The target was holo-[acyl-carrier-protein] synthase from Clostridiaceae, with the sequence: MMILGSGVDIIEIERVAKTFSTRKKKERVFTSKEIERIGELNKASLAGCFAAKEACSKALGTGIRGISFVEMEVLKDELGKPYFNMELLSPHLKRVYGDKKMAVHLSLSHDKERAIAMVIIEEV

The starting design was a minibinder of 64 residues: SQSEEFKVLSSIAEFYLKNKSDPDAILEAFDLMILFSAGASVSELKKELKEAEKAAKARKAAKQ

Co-folded model of the target and the binder:
């Protein structure tokens, strides 16, 4: 087991809500699936999703060249646990790290004011 | 609570950032992150984080 990359991001919920105040602004960073899941009123979830993409970008480091924020798509499993869409992300992981078996781990949380994301890229 | 979950994940992240040069601390932070994602209680996470911090401090002292 080897940690290939890691990143953390903390962001203010209201700052993200202000930056992404319209559907058009959201679409530059968020997929339609993310936007529809989060809805218009859930500022905390929007900030969490953005923090996840920022943390993933930090985990990739210089490997972020050629990847867009929409390609770091955050999904939810049946229990509501967040994870990245590996169909979109895996080609970029392969480009950066080569042919390795890799897992990407994502943890998210927020309080009333801030959201935090932690990302770890692991060779399995 | 949600505020308590945020505080404990923030503390795990701080431990990670402070100790990034220590490969054992990176693995400890990863284990804490996995426990958090698996729904471990805030009380359990705080206990495990305290143990990780103690171990990292001991390794740093031994290196000197």
């Amino acid at each position: 087991m080897m940690i290939l990359g890691s990143g953390v991001d903390i962001i203010e919920i209201e700052r993200v809500a202000k930056t992404f105040s319209t559907r058009k602004k959201k679409e530059r960073v968020f997929t339609s699936k993310e936007i529809e899941r989060i809805g218009e009123l859930n500022k905390a979830s929007l900030a969490g999703c953005f923090a996840a993409k920022e943390a993933c970008s930090k985990a990739l480091g210089t490997g972020i060249r050629g990847i867009s924020f929409v390609e770091m798509e955050v999904l939810k499993d049946e229990l509501g646990k967040p994870y990245f869409n590996m169909e979109l992300l895996s080609p970029h992981l392969k480009r950066v790290y080569g042919d390795k078996k890799m897992a990407v781990h994502l943890s998210l949380s927020h309080d009333k004011e801030r959201a935090i994301a932690m990302v770890i890229i692991e060779e399995v | 609570s949600q505020s308590e979950e945020f505080k404990v994940l923030s503390s795990i992240a701080e431990f990670y950032l402070k100790n990034k040069s220590d490969p054992d601390a990176i693995l400890e932070a990863f284990d804490l992150m996995i426990l958090f994602s698996a729904g471990a209680s805030v009380s359990e996470l705080k206990k495990e984080l305290k143990e990780a911090e103690k171990a990292a401090k001991a390794r740093k002292a031994a290196k000197q």

The site lay mostly on the target's β-strands, where hydrophobic V8, I116, M118 and I120 sat among polar S6, H105, S107 and S109 and acidic E122. The binder covered it with two helices. Helix 1 presented Q2, F6, L9, A13 and Y16, and helix 2 presented I26, L27, F30, M33, I34, F36 and S37. All structures and effects on binding described here were computed, and none was measured.

The first mutant, F6L, was predicted to be severely damaging. In helix 1 of the parent, the best design at that point, F6 lay against target H110, D111, R114, A115 and I116, and its backbone hydrogen-bonded to target S109. With leucine, the binder could not be placed reliably on the target. Leucine is hydrophobic but lacks a broad, flat ring, so size and shape probably mattered here.

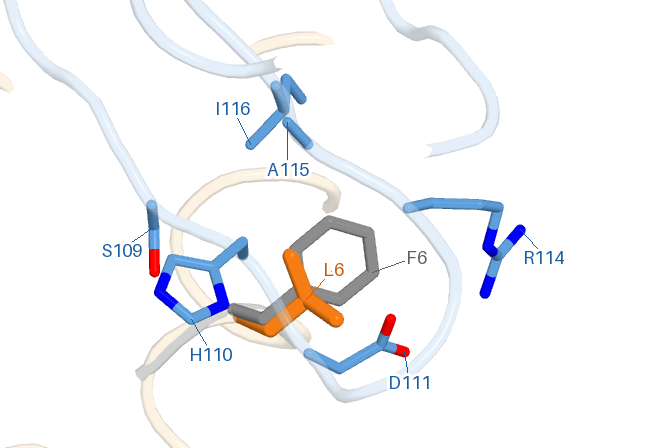
F6L superimposed on the parent's pose near target H110, R114 and I116, with the old side chain gray, the new one orange and target residues blue. Each close-up shows one of several predicted models, with close polar atoms joined by dashes; the text goes by what most predictions agree on, which may be fewer bonds.

F6K, at the same position, came out far behind in the prediction. Again no dependable binding arrangement emerged. A flexible lysine would be a poor substitute for the ring's packing, and its positive charge may have been unwelcome beside target R114, even with D111 nearby. The parent kept F6.

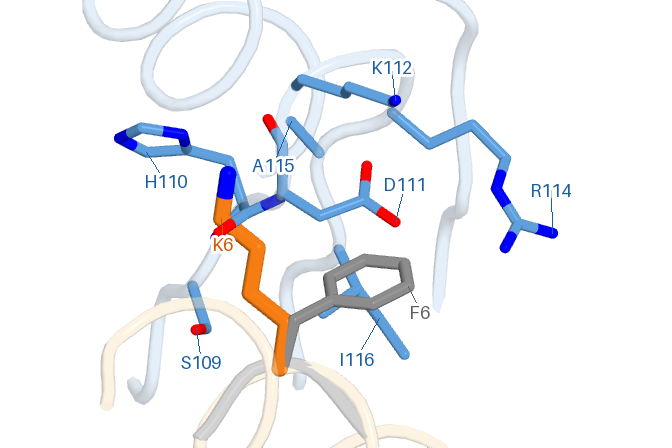
F6K superimposed on the parent's pose, with target S109 to K112 and R114 to I116.

For Y16D, the predicted effect was strongly negative. Y16, farther along helix 1, had hydrogen-bonded to target S6 and rested against S6, V8 and M118, whereas the mutant's position on the target was uncertain. Aspartate is short and costly to strip of water, which plausibly made it a poor partner for valine and methionine. The starting design remained the parent.

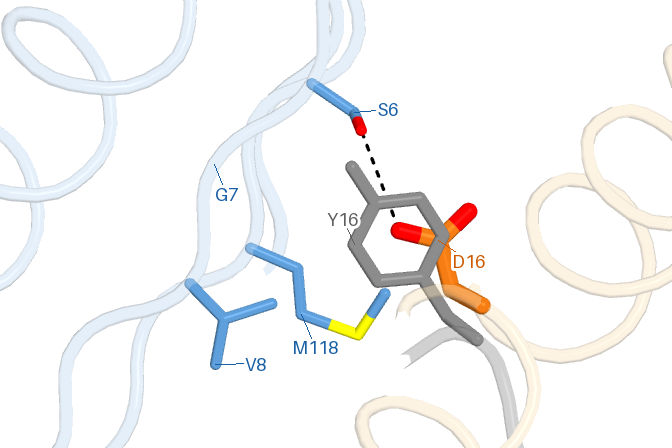
Y16D beside target S6, G7, V8 and M118.

F30R, in helix 2, was predicted to be highly advantageous. The phenylalanine had touched target M1, H105, I120 and E122, offering nothing to the glutamate's charge. Arginine still lay against M1, H105 and I120, and it formed a salt bridge with E122. Its hydrocarbon stem and charged tip apparently suited a hydrophobic patch with an acidic edge. Although binder S37 lost its hydrogen bond to target S107, this mutant became the parent.

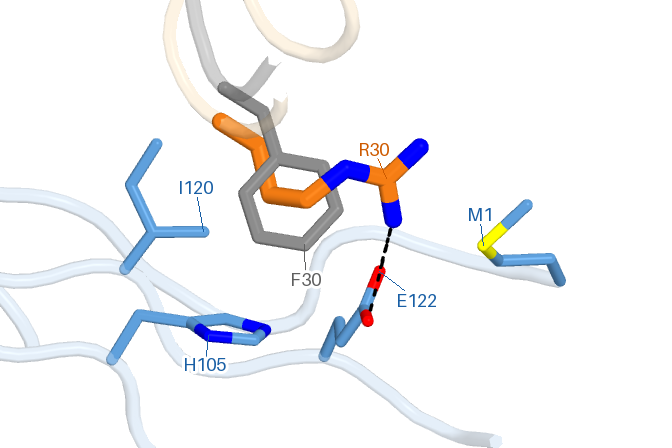
F30R among target M1, H105, I120 and E122.

S37N came out ahead of that new parent in the prediction. Both residues made a backbone hydrogen bond to target K81, but asparagine also bonded to target S107 and to the backbone of L106. An amide reaches farther than a serine hydroxyl and has separate donor and acceptor groups, which probably let it engage the strand more fully. N37 was carried forward with R30.

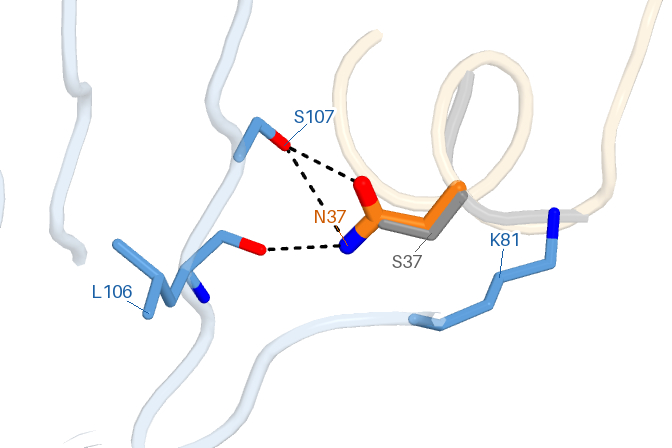
S37N with target K81, L106 and S107.

The double substitution A13I + N37H was predicted to be very harmful. In helix 1, I13 added target I116 to alanine's contacts with V8 and M118. H37 leaned on target K81 and kept the backbone bond to it, but lost the bonds to L106 and S107. Elsewhere, binder L17 reached target V8, while binder F6 left target A115, binder I12 left target M118, and binder Y16 lost a bond to the backbone of target S6. Either the missing amide or crowding by isoleucine could have been responsible, and neither substitution was kept.

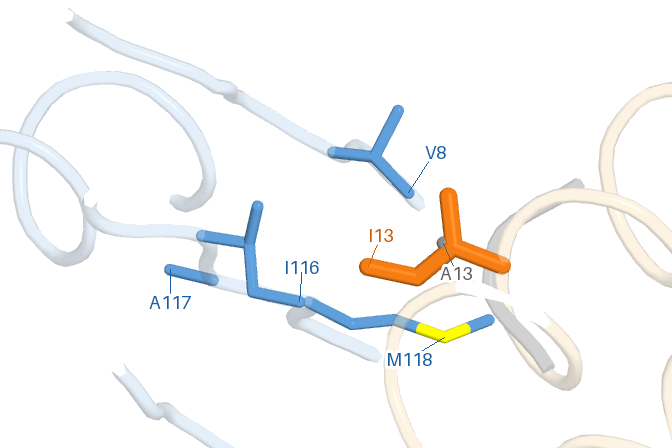
The A13I substitution, with target V8, I116, A117 and M118.

A13G was predicted to be tolerated, leaving the design about level with the parent. Alanine's methyl group had rested on target V8 and M118, whereas glycine only grazed these and I116, and binder Y16 picked up a contact with target G7. The methyl group thus seemed to contribute little. With no gain from removing it, A13 stayed.

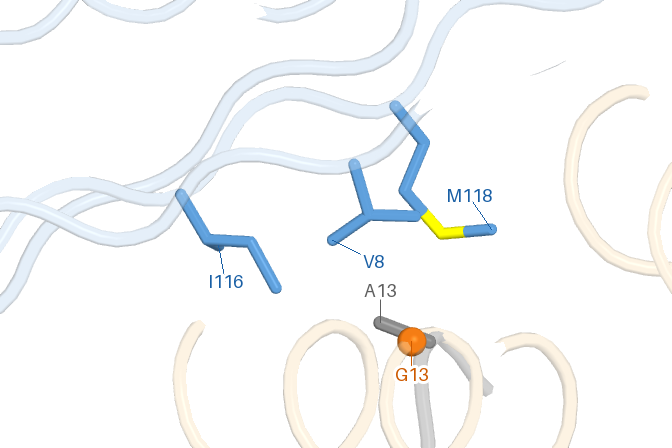
A13G facing target V8, I116 and M118.

The predicted effect of L27V was neutral. Leucine and valine both touched target I3 from helix 2, so the shorter hydrophobic side chain appeared sufficient for this loop contact. The parent was unchanged.

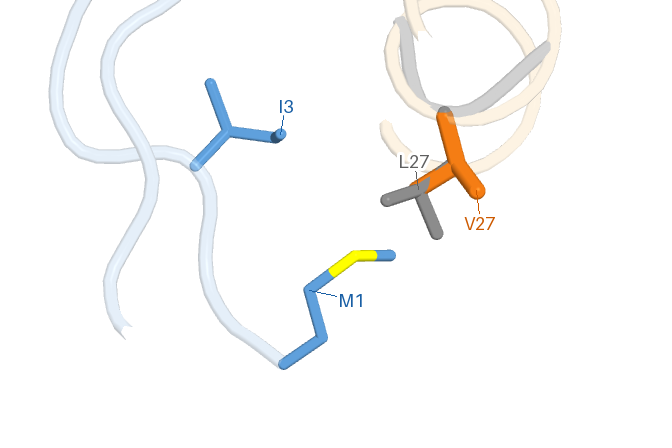
L27V near target M1 and I3.

E5R reversed a charge in helix 1 and was predicted to be harmless, though of no benefit. Either side chain only brushed target S109. A charge with so little involvement in the interface would be expected to matter little, and E5 was retained.

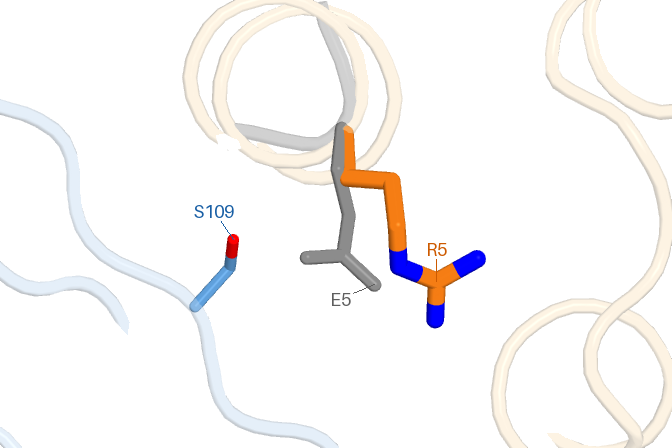
E5R next to target S109.

L9F + L27M came out about even with the parent in the prediction. F9 covered the same target residues as leucine, namely S107, L108, S109, I116 and M118, and M27 reached target M1 as well as I3. Binder Y16 gained packing against target G7 and a hydrogen bond to its backbone, and binder L17 met target V8. However, binder Q2 no longer packed against target H110, and binder F6 lost its backbone bond to target S109 and its contact with A115. Gains and losses may have cancelled, and the pair was not adopted.

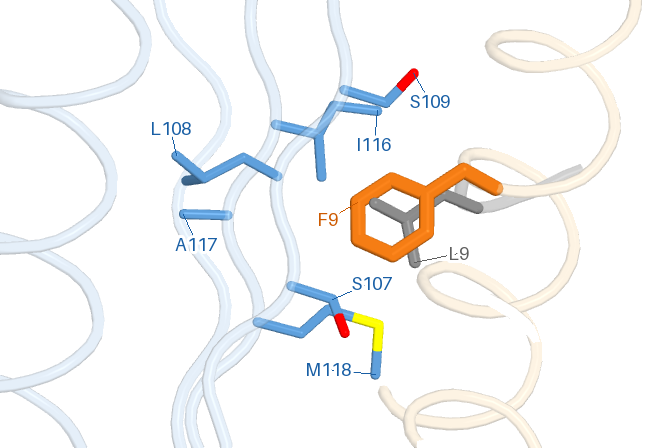
The L9F substitution against target S107 to S109 and I116 to M118.

I26L + A29T, both in helix 2, was predicted to be helpful. Position 26 touched target I3 before and after. A29 had scarcely reached target M118 and I120, whereas the larger, branched threonine settled against I120. Filling that gap is a plausible explanation, but leucine might also have fitted I3 better, and neither substitution was tested alone. Both passed into the new parent.

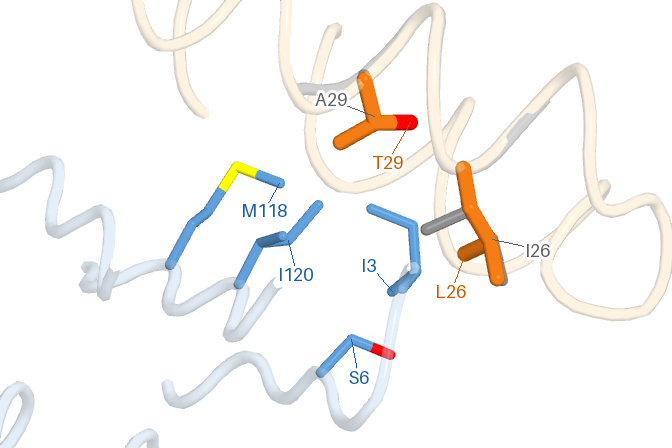
I26L + A29T with target I3, S6, M118 and I120.

R30K was predicted to be tolerated, with no appreciable change. Lysine reproduced arginine's packing against target H105, I120 and E122 and its salt bridge to E122. This suggested that the useful feature was a positive charge on a long stem, which either residue could supply. The parent kept R30.

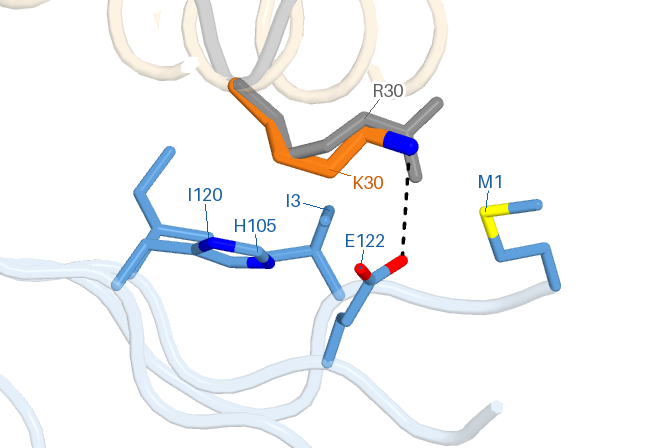
R30K near target H105, I120 and E122.

For R30H, the predicted effect was negative. Histidine still touched target I120 and E122 and added M1 and I3, but it left H105 and made a hydrogen bond to E122 in place of the salt bridge. Binder M33 also lost contact with target S107. Histidine is shorter and mostly uncharged at neutral pH, so the result supported the inference that charge pairing mattered here. Arginine again stayed.

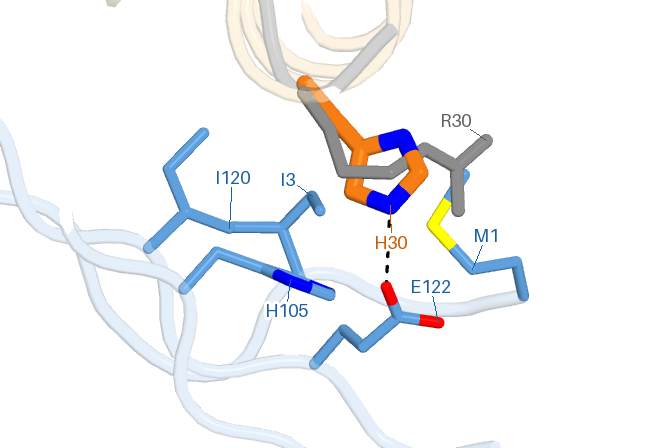
R30H among target M1, I3, H105, I120 and E122.

Y16L came out level with the parent in the prediction. Leucine gave up tyrosine's hydrogen bonds to the side chain and backbone of target S6, along with its contact with V8. It still lay against S6 and M118, and binder L17 now touched target V8. Set beside Y16D, which was made in an earlier parent, this suggested that hydrophobic coverage mattered more than the hydrogen bonds. Y16 was retained.

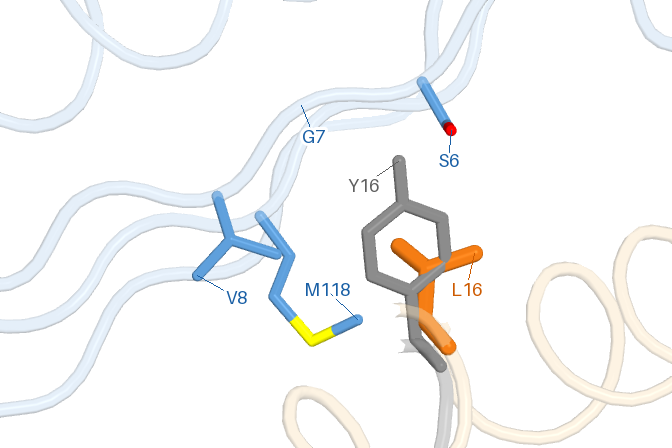
Y16L beside target S6, G7, V8 and M118.

M33Y was predicted to be highly damaging. From helix 2, methionine had stretched across target H105, L106 and S107 on one strand and M118, V119 and I120 on another. Tyrosine held only M118 and I120. Binder I12 also lost target M118, and new contacts of binder R30 with target M1 and binder N37 with target S107 did not compensate. The rigid ring probably could not follow the surface as the flexible methionine had, and the substitution was rejected.

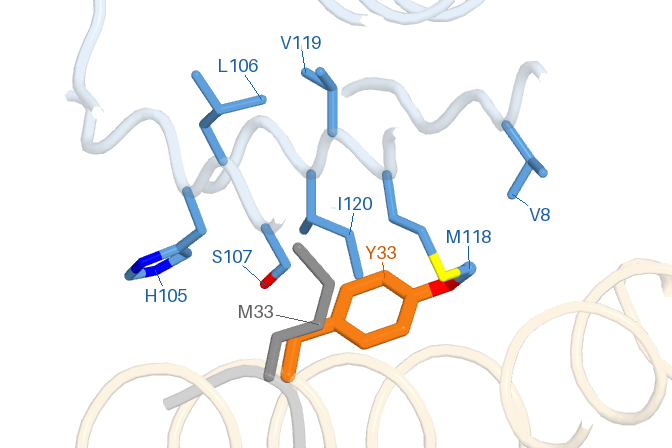
M33Y over target H105 to S107 and M118 to I120.

A13V was predicted to be harmless but brought no advantage. Valine added target I116 to the contacts with V8 and M118, while binder L9 and I12 lost target M118 and binder Y16 lost its bond to the backbone of target S6. Extra bulk seemed to trade one contact for another, and the parent stood. This tolerance hinted that N37H had contributed to the earlier double mutant's decline, although isoleucine is larger than valine and could not be cleared.

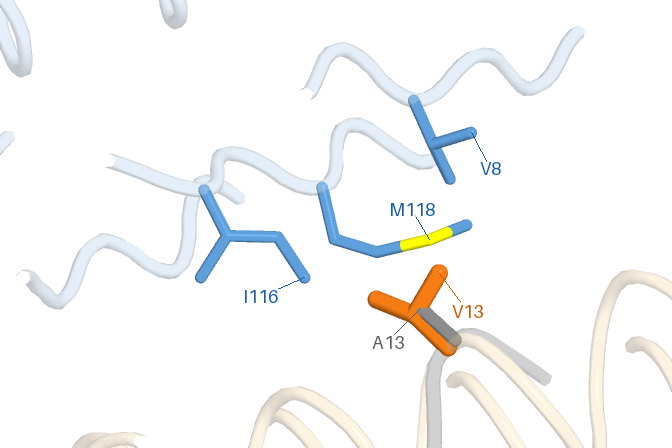
A13V facing target V8, I116 and M118.

With E5D, the predicted effect was negligible. The shorter acid, like glutamate and arginine before it, made only glancing contact with target S109, consistent with a position on the fringe of the interface. It was not carried forward.

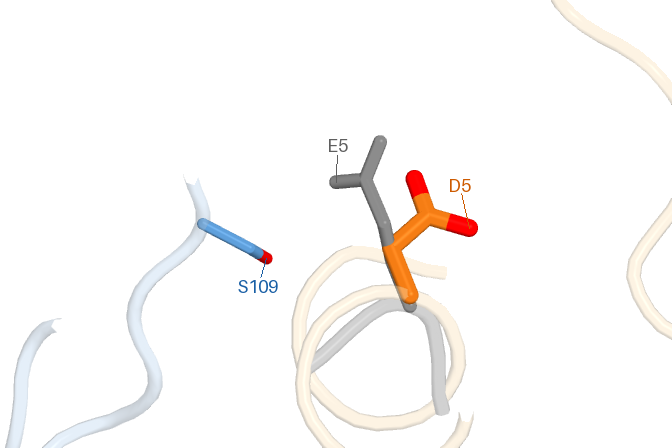
E5D next to target S109.

The best design overall was I26L + A29T + F30R + S37N, which came out far ahead of the start in the prediction and had a confidently modelled interface. Its sequence was: SQSEEFKVLSSIAEFYLKNKSDPDALLETRDLMILFNAGASVSELKKELKEAEKAAKARKAAKQ

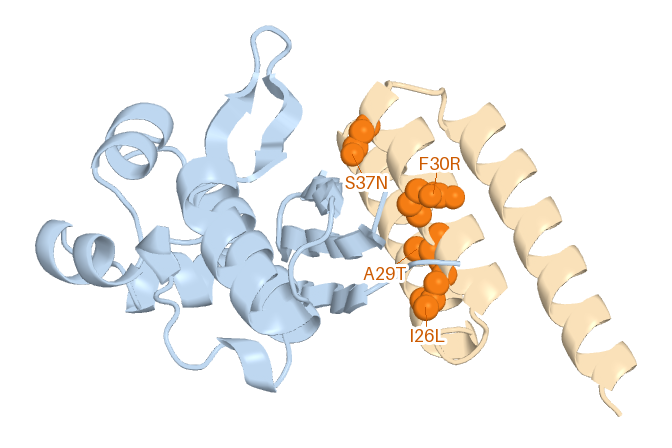
The whole final complex, with the target pale blue, the binder pale orange and the side chains that differ from the start as orange spheres.

Taken together, the predictions favored a binder that laid well-fitted hydrophobic side chains across the target's strands and matched the polar groups around them. On helix 1, they favored the aromatic F6 against target H110 to D111 and R114 to I116, and a large hydrophobic residue, tyrosine or leucine, at binder position 16 over target S6 and M118. On helix 2, they favored the flexible M33 spanning the strands, arginine or lysine at position 30 to pair with target E122, and N37 to hydrogen-bond with target L106 and S107. Binder L26 and T29, beside target I3 and I120, were favored as a pair.

Binder position 5 accepted either charge, position 13 accepted glycine, alanine or valine, and positions 9 and 27 accepted the hydrophobic replacements tried, all without predicted gain. The choices to avoid in the binder were leucine or lysine at 6, aspartate at 16, phenylalanine or histidine at 30, tyrosine at 33, and isoleucine at 13 combined with histidine at 37.